Side-chain requirements for a nanobody against an ABM domain-containing protein

The surface covered by the nanobody was largely helical, with aromatic and small hydrophobic side chains set among polar and acidic ones. It belonged to an ABM domain-containing protein from Gammaproteobacteria. All structures and binding effects described here were computed, and none was measured.

Target sequence: MSNKAVTHIGTLYAKPEHVDNLIQSFEGLKQAAGYISHECFRDLEDSNKLTLVEQWESKRDHENFVNAFSEEVMEQWLGMLSQEGEDSYYEKL

Starting nanobody: QVQLQESGGGLVQAGGSLRLSCAASGNLDNVIDTGWYRQAPGKEREFVAGILFGRVELYADSVKGRFTISRDNAKNTVYLQMNSLKPEDTAVYYCAVHLFSNRRGNEEISYWGQGTQVTVSS

Computed backbone of the complex, before any changes:
């Protein structure tokens, strides 16, 4: 169960001056063990609201990736966000 | 293993310019971030500028518009061009590299240089 491939879908809210930077930062996903692919979508009503759809070899791989970053890197990345987002994991049917 | 060598620090008059260099050697696969930090005596180390995921240039508000980070991938060197220097910029400047290692899952490893002194006289 926990070692099955999952889809992770999250919503991110960027500061207006950082939205393009935030989009470019998603290239960092490609460095993670267990990463398969991702797509990024811009909301049609709020250009600073992004939805990121990711495919991972397991939920654990995604959790390990998210939890691995130092305070320094995380602070830089979080500084691009205007508010807390939401996310969930899904099984592809 | 990564080794970092900073250079370019020194004494400069207010309004002047300096260019710092950070030459990196060793295994540089999967660099997440290269950045500059500074620490003045009796103060906490603070972020100055960085290149996140090899693409995103970020600056502390206090240096925005005066400092420019850049890189030369052929030399594995990152530069900090510091213009319009102020006495408040006086500090030891450190280069840091953050790598992503995916051995044993996902893990970030950080390397720091020894620092280079920048002194801005009024």
């Amino acid at each position: 169960m926990s070692n099955k491939a999952v889809t992770h879908i999250g919503t991110l809210y960027a500061k207006p001056e950082h939205v393009d930077n935030l989009i470019q930062s998603f290239e960092g996903l490609k460095q993670a063990a267990g990463y398969i692919s991702h797509e990024c979508f811009r909301d049609l009503e709020d250009s600073n609201k992004l939805t990121l759809v990711e495919q991972w070899e397991s939920k654990r791989d995604h959790e390990n990736f998210v939890n691995a970053f130092s305070e320094e890197v995380m602070e830089q990345w979080l500084g691009m966000l205007s508010q807390e987002g939401e996310d969930s994991y899904y099984e592809k049917l | 293993q990564v080794q970092l060598q900073e250079s370019g620090g020194g004494l400069v008059q207010a309004g002047g310019s300096l260019r710092l260099s950070c030459a990196a050697s060793g295994n540089l696969d999967n660099v997440i971030d290269t950045g500059w930090y500074r620490q003045a005596p009796g103060k906490e180390r603070e972020f100055v500028a960085g290149i996140l995921f090899g693409r995103v240039e970020l600056y502390a508000d206090s240096v925005k518009g005066r400092f420019t980070i850049s890189r030369d991938n052929a030399k594995n060197t990152v530069y900090l061009q510091m213009n319009s220097l102020k006495p408040e910029d006086t500090a030891v400047y450190y280069c840091a590299v953050h790598l992503f290692s995916n051995r044993r899952g996902n893990e970030e490893i950080s390397y720091w240089g020894q620092g280079t002194q920048v002194t801005v006289s009024s």

Residues are numbered sequentially along each chain, not by an antibody scheme. Each variant was made from, and compared with, the current lead, initially the starting nanobody.

1. R55F, in CDR2, weakened predicted binding. The arginine had rested against target E27, whereas phenylalanine lay against target Q24, and binder F100 lost contact with target Q31. A positive side chain may have suited the acidic neighbour better, although no salt bridge was modelled.

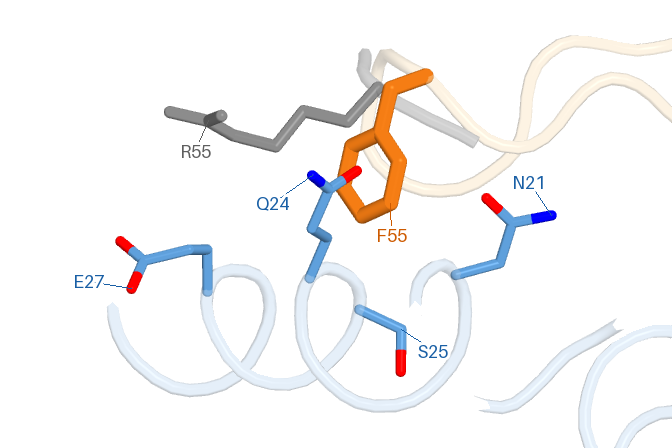
R55F near target N21, Q24, S25 and E27, with the old side chain gray, the new one orange and target residues blue. Dashes in these pictures mark polar contacts in a single prediction; the text follows the consensus of the predictions, so the two can differ.

2. R55Y/N102I, in CDR2 and CDR3, gave a poorer predicted binder. Tyrosine kept the contact with target E27, isoleucine reached target A33 where asparagine had had no steady partner, and binder H98 gained a hydrogen bond to target S70. Losing the positive charge could again have been responsible, but the substitutions were not separated.

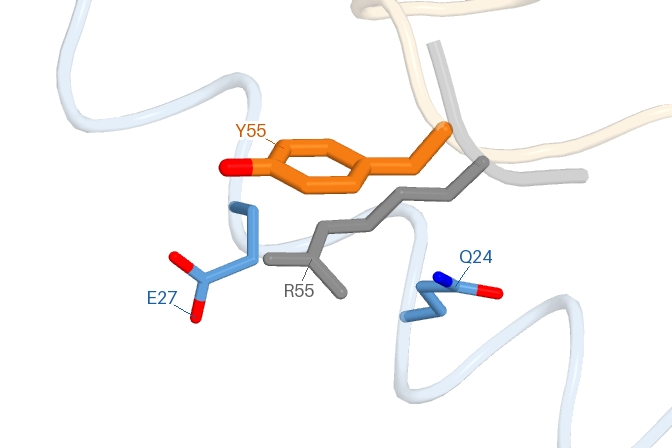
R55Y with target Q24 and E27.

3. With L52F, in CDR2, predicted affinity fell sharply. Leucine had packed against target W77, but the variant could not be placed reliably on the target. The larger, rigid ring may have been too bulky for this position.

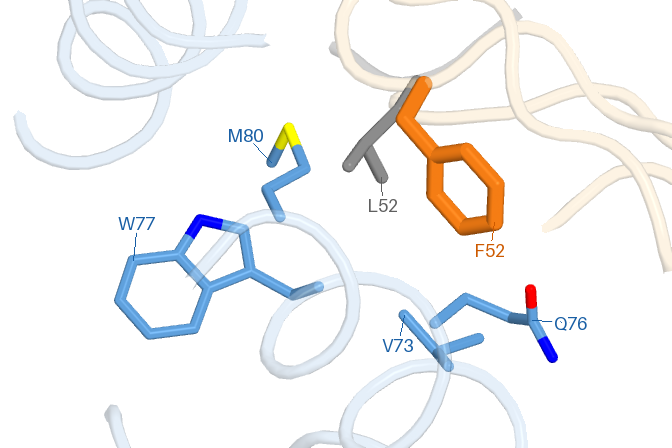
L52F with target V73, Q76, W77 and M80.

4. S110D, in CDR3, raised predicted affinity and was carried forward. Serine had only grazed target S70, and aspartate lay near target E72, a normally unfavorable pairing of like charges. The local contacts therefore did not explain the gain, though a new hydrogen bond from the backbone of binder V31 to target Q31 may have contributed.

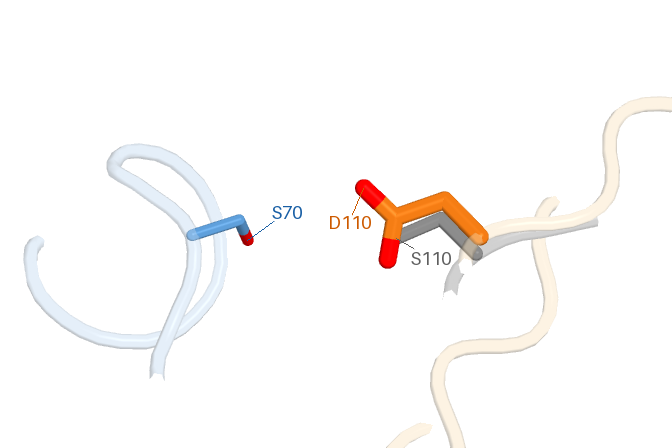
S110D with target S70.

5. G105T, in CDR3, made predicted binding much weaker. Glycine had brushed target A33, and threonine brushed both A33 and N64. Binder E108 gained contact with target A68, but hydrogen bonds from binder V31 to target Q31 and binder D33 to target Q76 disappeared. In this background, the branched residue may have shifted the loop unfavorably.

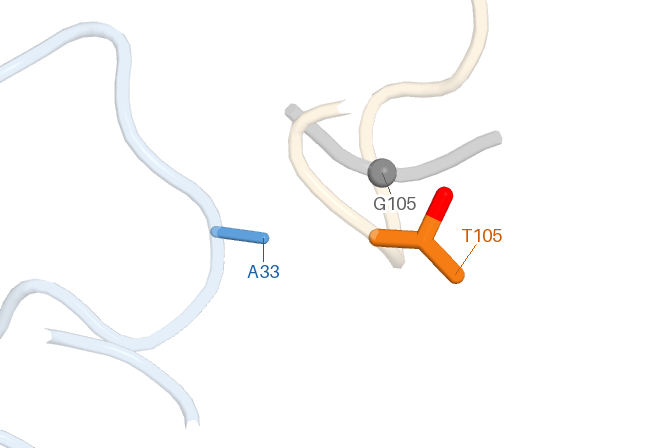
G105T with target A33.

6. Predicted affinity dropped steeply with E108P, in CDR3. Glutamate had packed against target F69 and S70 and hydrogen-bonded to both the side chain and backbone of S70. Proline, whose side chain cannot form such bonds, only packed against target A68. Binder D33 and Y37 also lost their hydrogen bonds to target Q76, and binder L52 left target W77. New packing elsewhere apparently could not replace a polar attachment to this target loop.

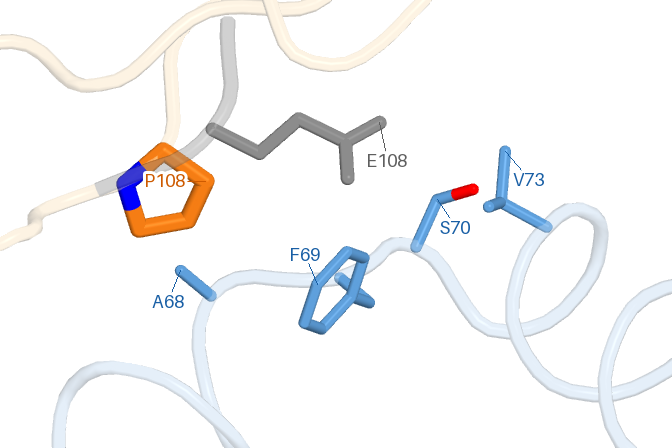
E108P with target A68, F69, S70 and V73.

7. L58F, in CDR2, produced a far poorer predicted binder. Phenylalanine touched target Q76 and M80, as leucine had, but the nanobody's pose shifted. Both hydrogen bonds to Q76 were lost, and binder L52 moved from target W77 to V73. The ring probably needed more room than the original arrangement allowed.

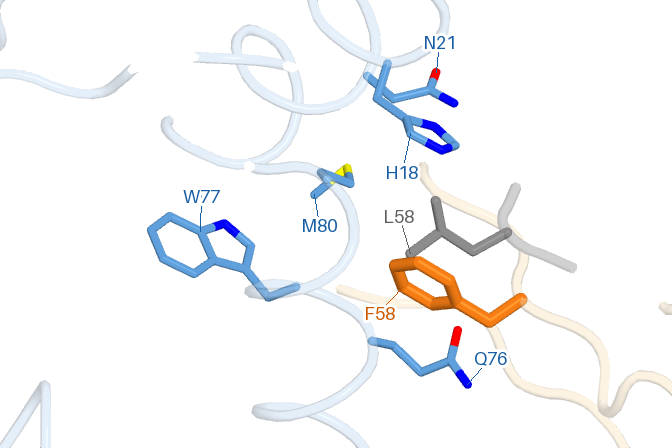
L58F with target H18, N21, Q76, W77 and M80.

8. L99M/E108R, both in CDR3, strengthened predicted binding, and the pair joined S110D in the current lead. Neither residue at binder position 99 made steady target contact. Arginine exchanged glutamate's hydrogen bonds to target S70 for bonds to the backbone of target A68 and F69, while packing against A68 and S70. Its long side chain is well suited to donating hydrogen bonds to backbone carbonyls, making it the likelier contributor, although it was not tested alone. Binder I32, F47 and L52 gained contacts with target A68, E72 and F69, respectively. The Q76 hydrogen bonds and the L52 contact with target W77 were lost here too, so their loss alone could not account for the earlier declines.

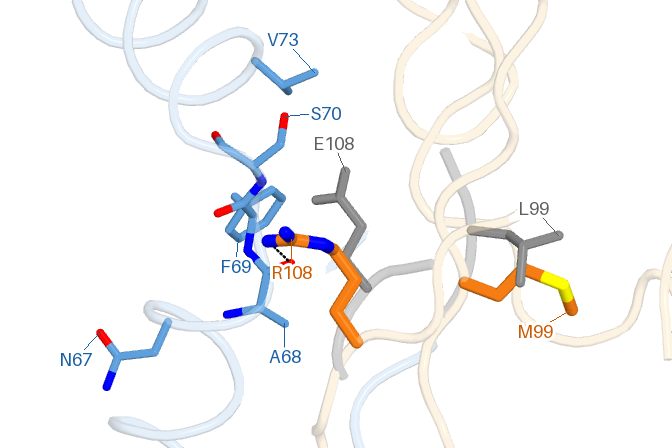
L99M/E108R with target N67, A68, F69, S70 and V73.

9. F53D, in CDR2, greatly lowered predicted affinity. Phenylalanine had lain against target G28, Q31, F65 and F69. Aspartate hydrogen-bonded to Q31 and the G28 backbone, but lost both aromatic partners and brought its negative charge against target E27. Binder D33 also lost contact with target V73. Polar bonds seemed a poor substitute for hydrophobic packing here.

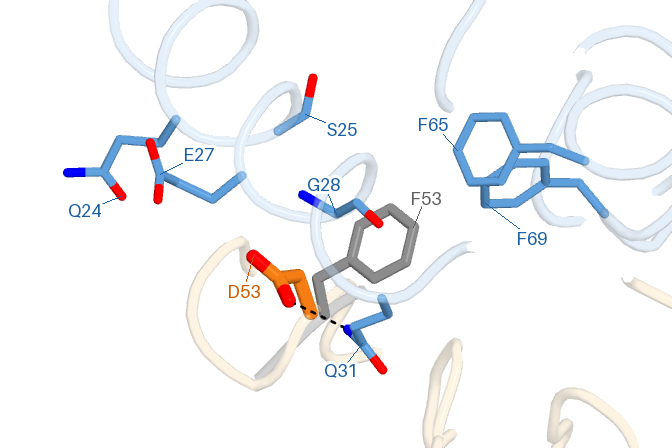
F53D with target Q24, S25, E27, G28, Q31, F65 and F69.

10. N102S, in CDR3, left predicted affinity essentially unchanged and was not retained. Neither small polar residue had a steady target partner, consistent with the neutral result.

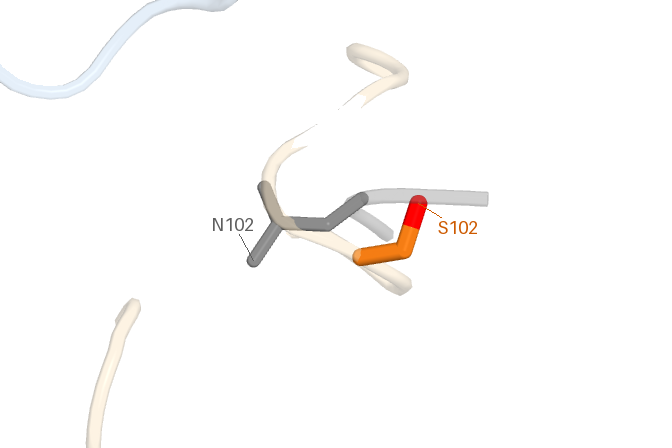
N102S, with no target residue close enough to be drawn.

11. Predicted binding was about the same with R104T, in CDR3, and the current lead stood. Neither side chain engaged the target steadily, so this positive charge appeared dispensable.

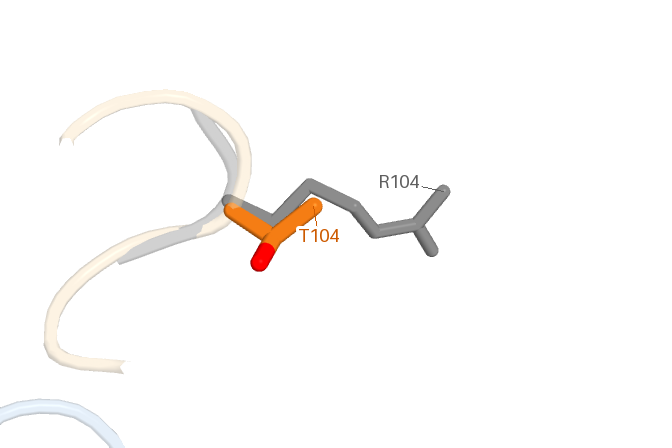
R104T, with no target residue near enough to be shown.

12. V56L, in CDR2, weakened predicted binding markedly. Valine had fitted against target N21, Q24 and S25, whereas leucine gave up Q24 and reached target M80. Binder L52 and L58 gained contacts with target V73 and M80, but binder R55 left target E27. One extra carbon and different branching may have unsettled the loop's fit against the helix.

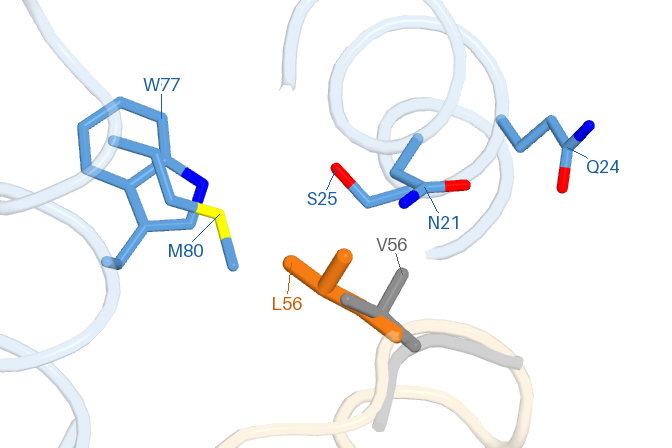
V56L with target N21, Q24, S25, W77 and M80.

13. G105T, now made in CDR3 alongside L99M/E108R, gave a better predicted binder and was carried forward. Like glycine, threonine only skimmed target A33. Farther away, binder N30 gained hydrogen bonds to the backbone and side chain of target Q31, binder L52 gained target V73, and binder I32 lost target A68. The contrast with variant 5 suggested an indirect effect on loop placement that depended on the other CDR3 residues.

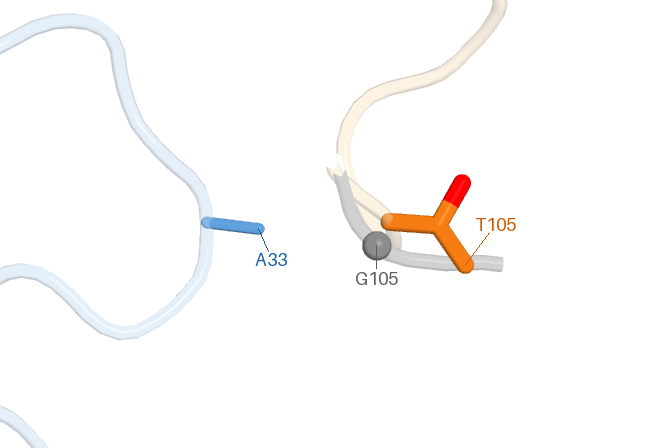
G105T beside target A33.

14. Predicted affinity fell with N106D, in CDR3. Asparagine had packed against target A32, A33, N64 and F65 and hydrogen-bonded to the backbone of target A33 and D61. Aspartate instead touched target N64 and N67, bonding to N64 through its own backbone. Binder R104 gained salt bridges to target E57 and D61, but binder N30 and F53 lost their interactions with target Q31. The site probably required the amide's hydrogen-bond donor, which aspartate lacks.

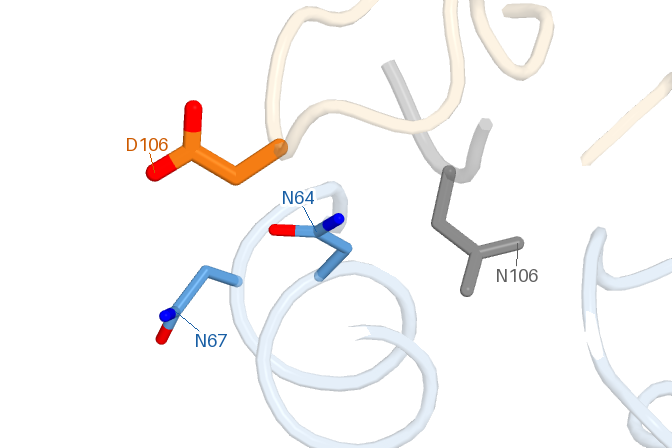
N106D with target N64 and N67, the old binder laid onto the new pose.

15. F53Q/H98T, in CDR2 and CDR3, was a much poorer predicted binder. No dependable pose emerged, so the new contacts could not be assessed. Histidine had only grazed target S70, whereas phenylalanine had packed against target G28, Q31, F65 and F69. Together with F53D, this pointed to loss of the ring, though H98T may have contributed.

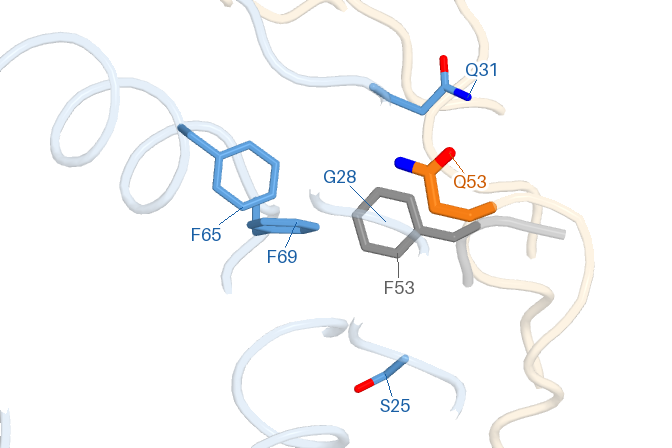
F53Q with target S25, G28, Q31, F65 and F69.

16. E57D, in CDR2, made little difference to predicted binding and was not kept. Shortening the acid removed a marginal contact with target N21. Binder R55 gained a hydrogen bond to target Q24, while binder L52 lost target V73.

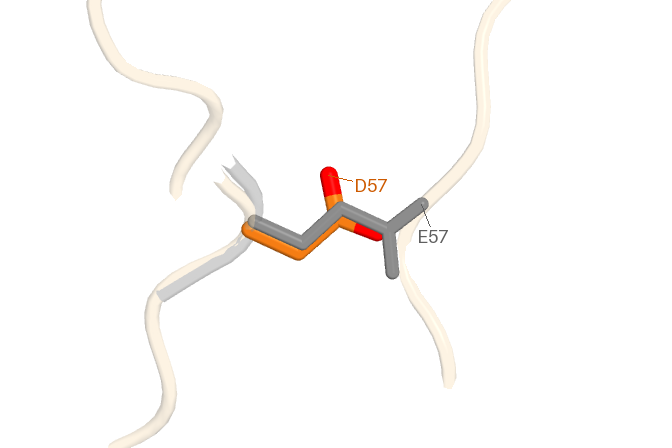
E57D, with no target residue close enough to be drawn.

17. With V31I/E57P, in CDR1 and CDR2, predicted affinity held steady, as did the current lead. Isoleucine preserved valine's backbone hydrogen bond to target Q31, and proline skimmed target N21 as glutamate had. Binder N30 lost its bonds to Q31 and binder L52 lost target V73, suggesting that neither interaction was essential.

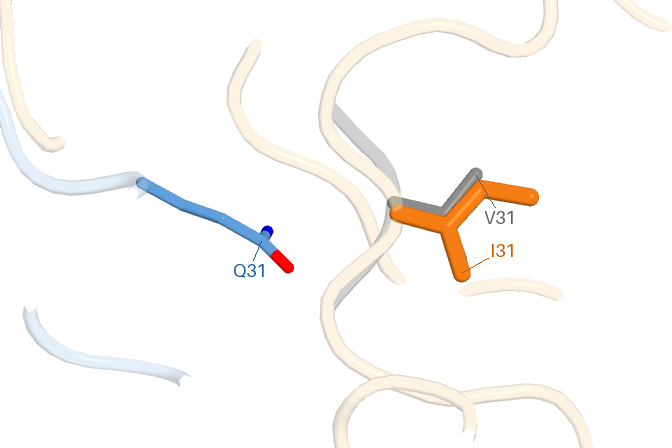
V31I/E57P with target Q31.

The best design overall was variant 13, carrying L99M/G105T/E108R/S110D. Its predicted binding was far stronger than that of the starting nanobody, and its interface was modelled with confidence.

Final nanobody: QVQLQESGGGLVQAGGSLRLSCAASGNLDNVIDTGWYRQAPGKEREFVAGILFGRVELYADSVKGRFTISRDNAKNTVYLQMNSLKPEDTAVYYCAVHMFSNRRTNERIDYWGQGTQVTVSS

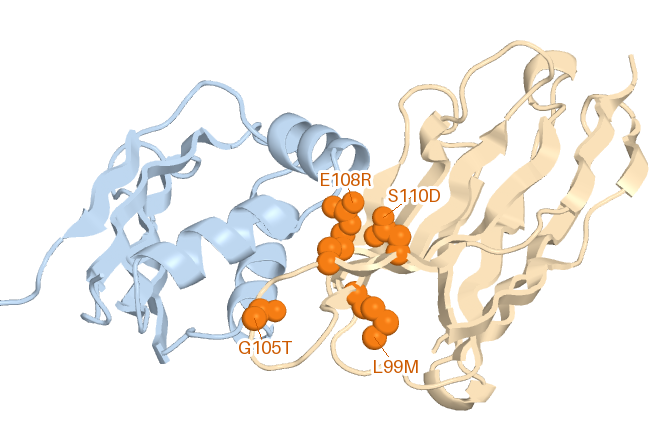
The whole final complex, with the target pale blue, the binder pale orange and side chains that differ from the start as orange spheres.

The predictions favored an aromatic ring at binder position 53 against target F65 and F69, with binder I32 and F100 adding packing on the same patch. Around it, they favored aliphatic residues of the original size: binder L52 against target F69 and V73, binder V56 against target N21, Q24 and S25, and binder L58 against target Q76. The preferred polar attachments were hydrogen-bond donors facing the target backbone, namely the amide of binder N106 at target A33 and D61 and, as part of L99M/E108R, binder R108 at target A68 and F69. Arginine was also preferred at binder position 55, beside target E27. Binder D110 helped for unclear reasons, and T105 helped only once L99M/E108R was present, while positions 57, 102 and 104 tolerated change. The predictions argued against extra bulk at binder positions 52, 56 and 58, polar residues at 53, aromatic residues at 55, an acid at 106 and proline at 108.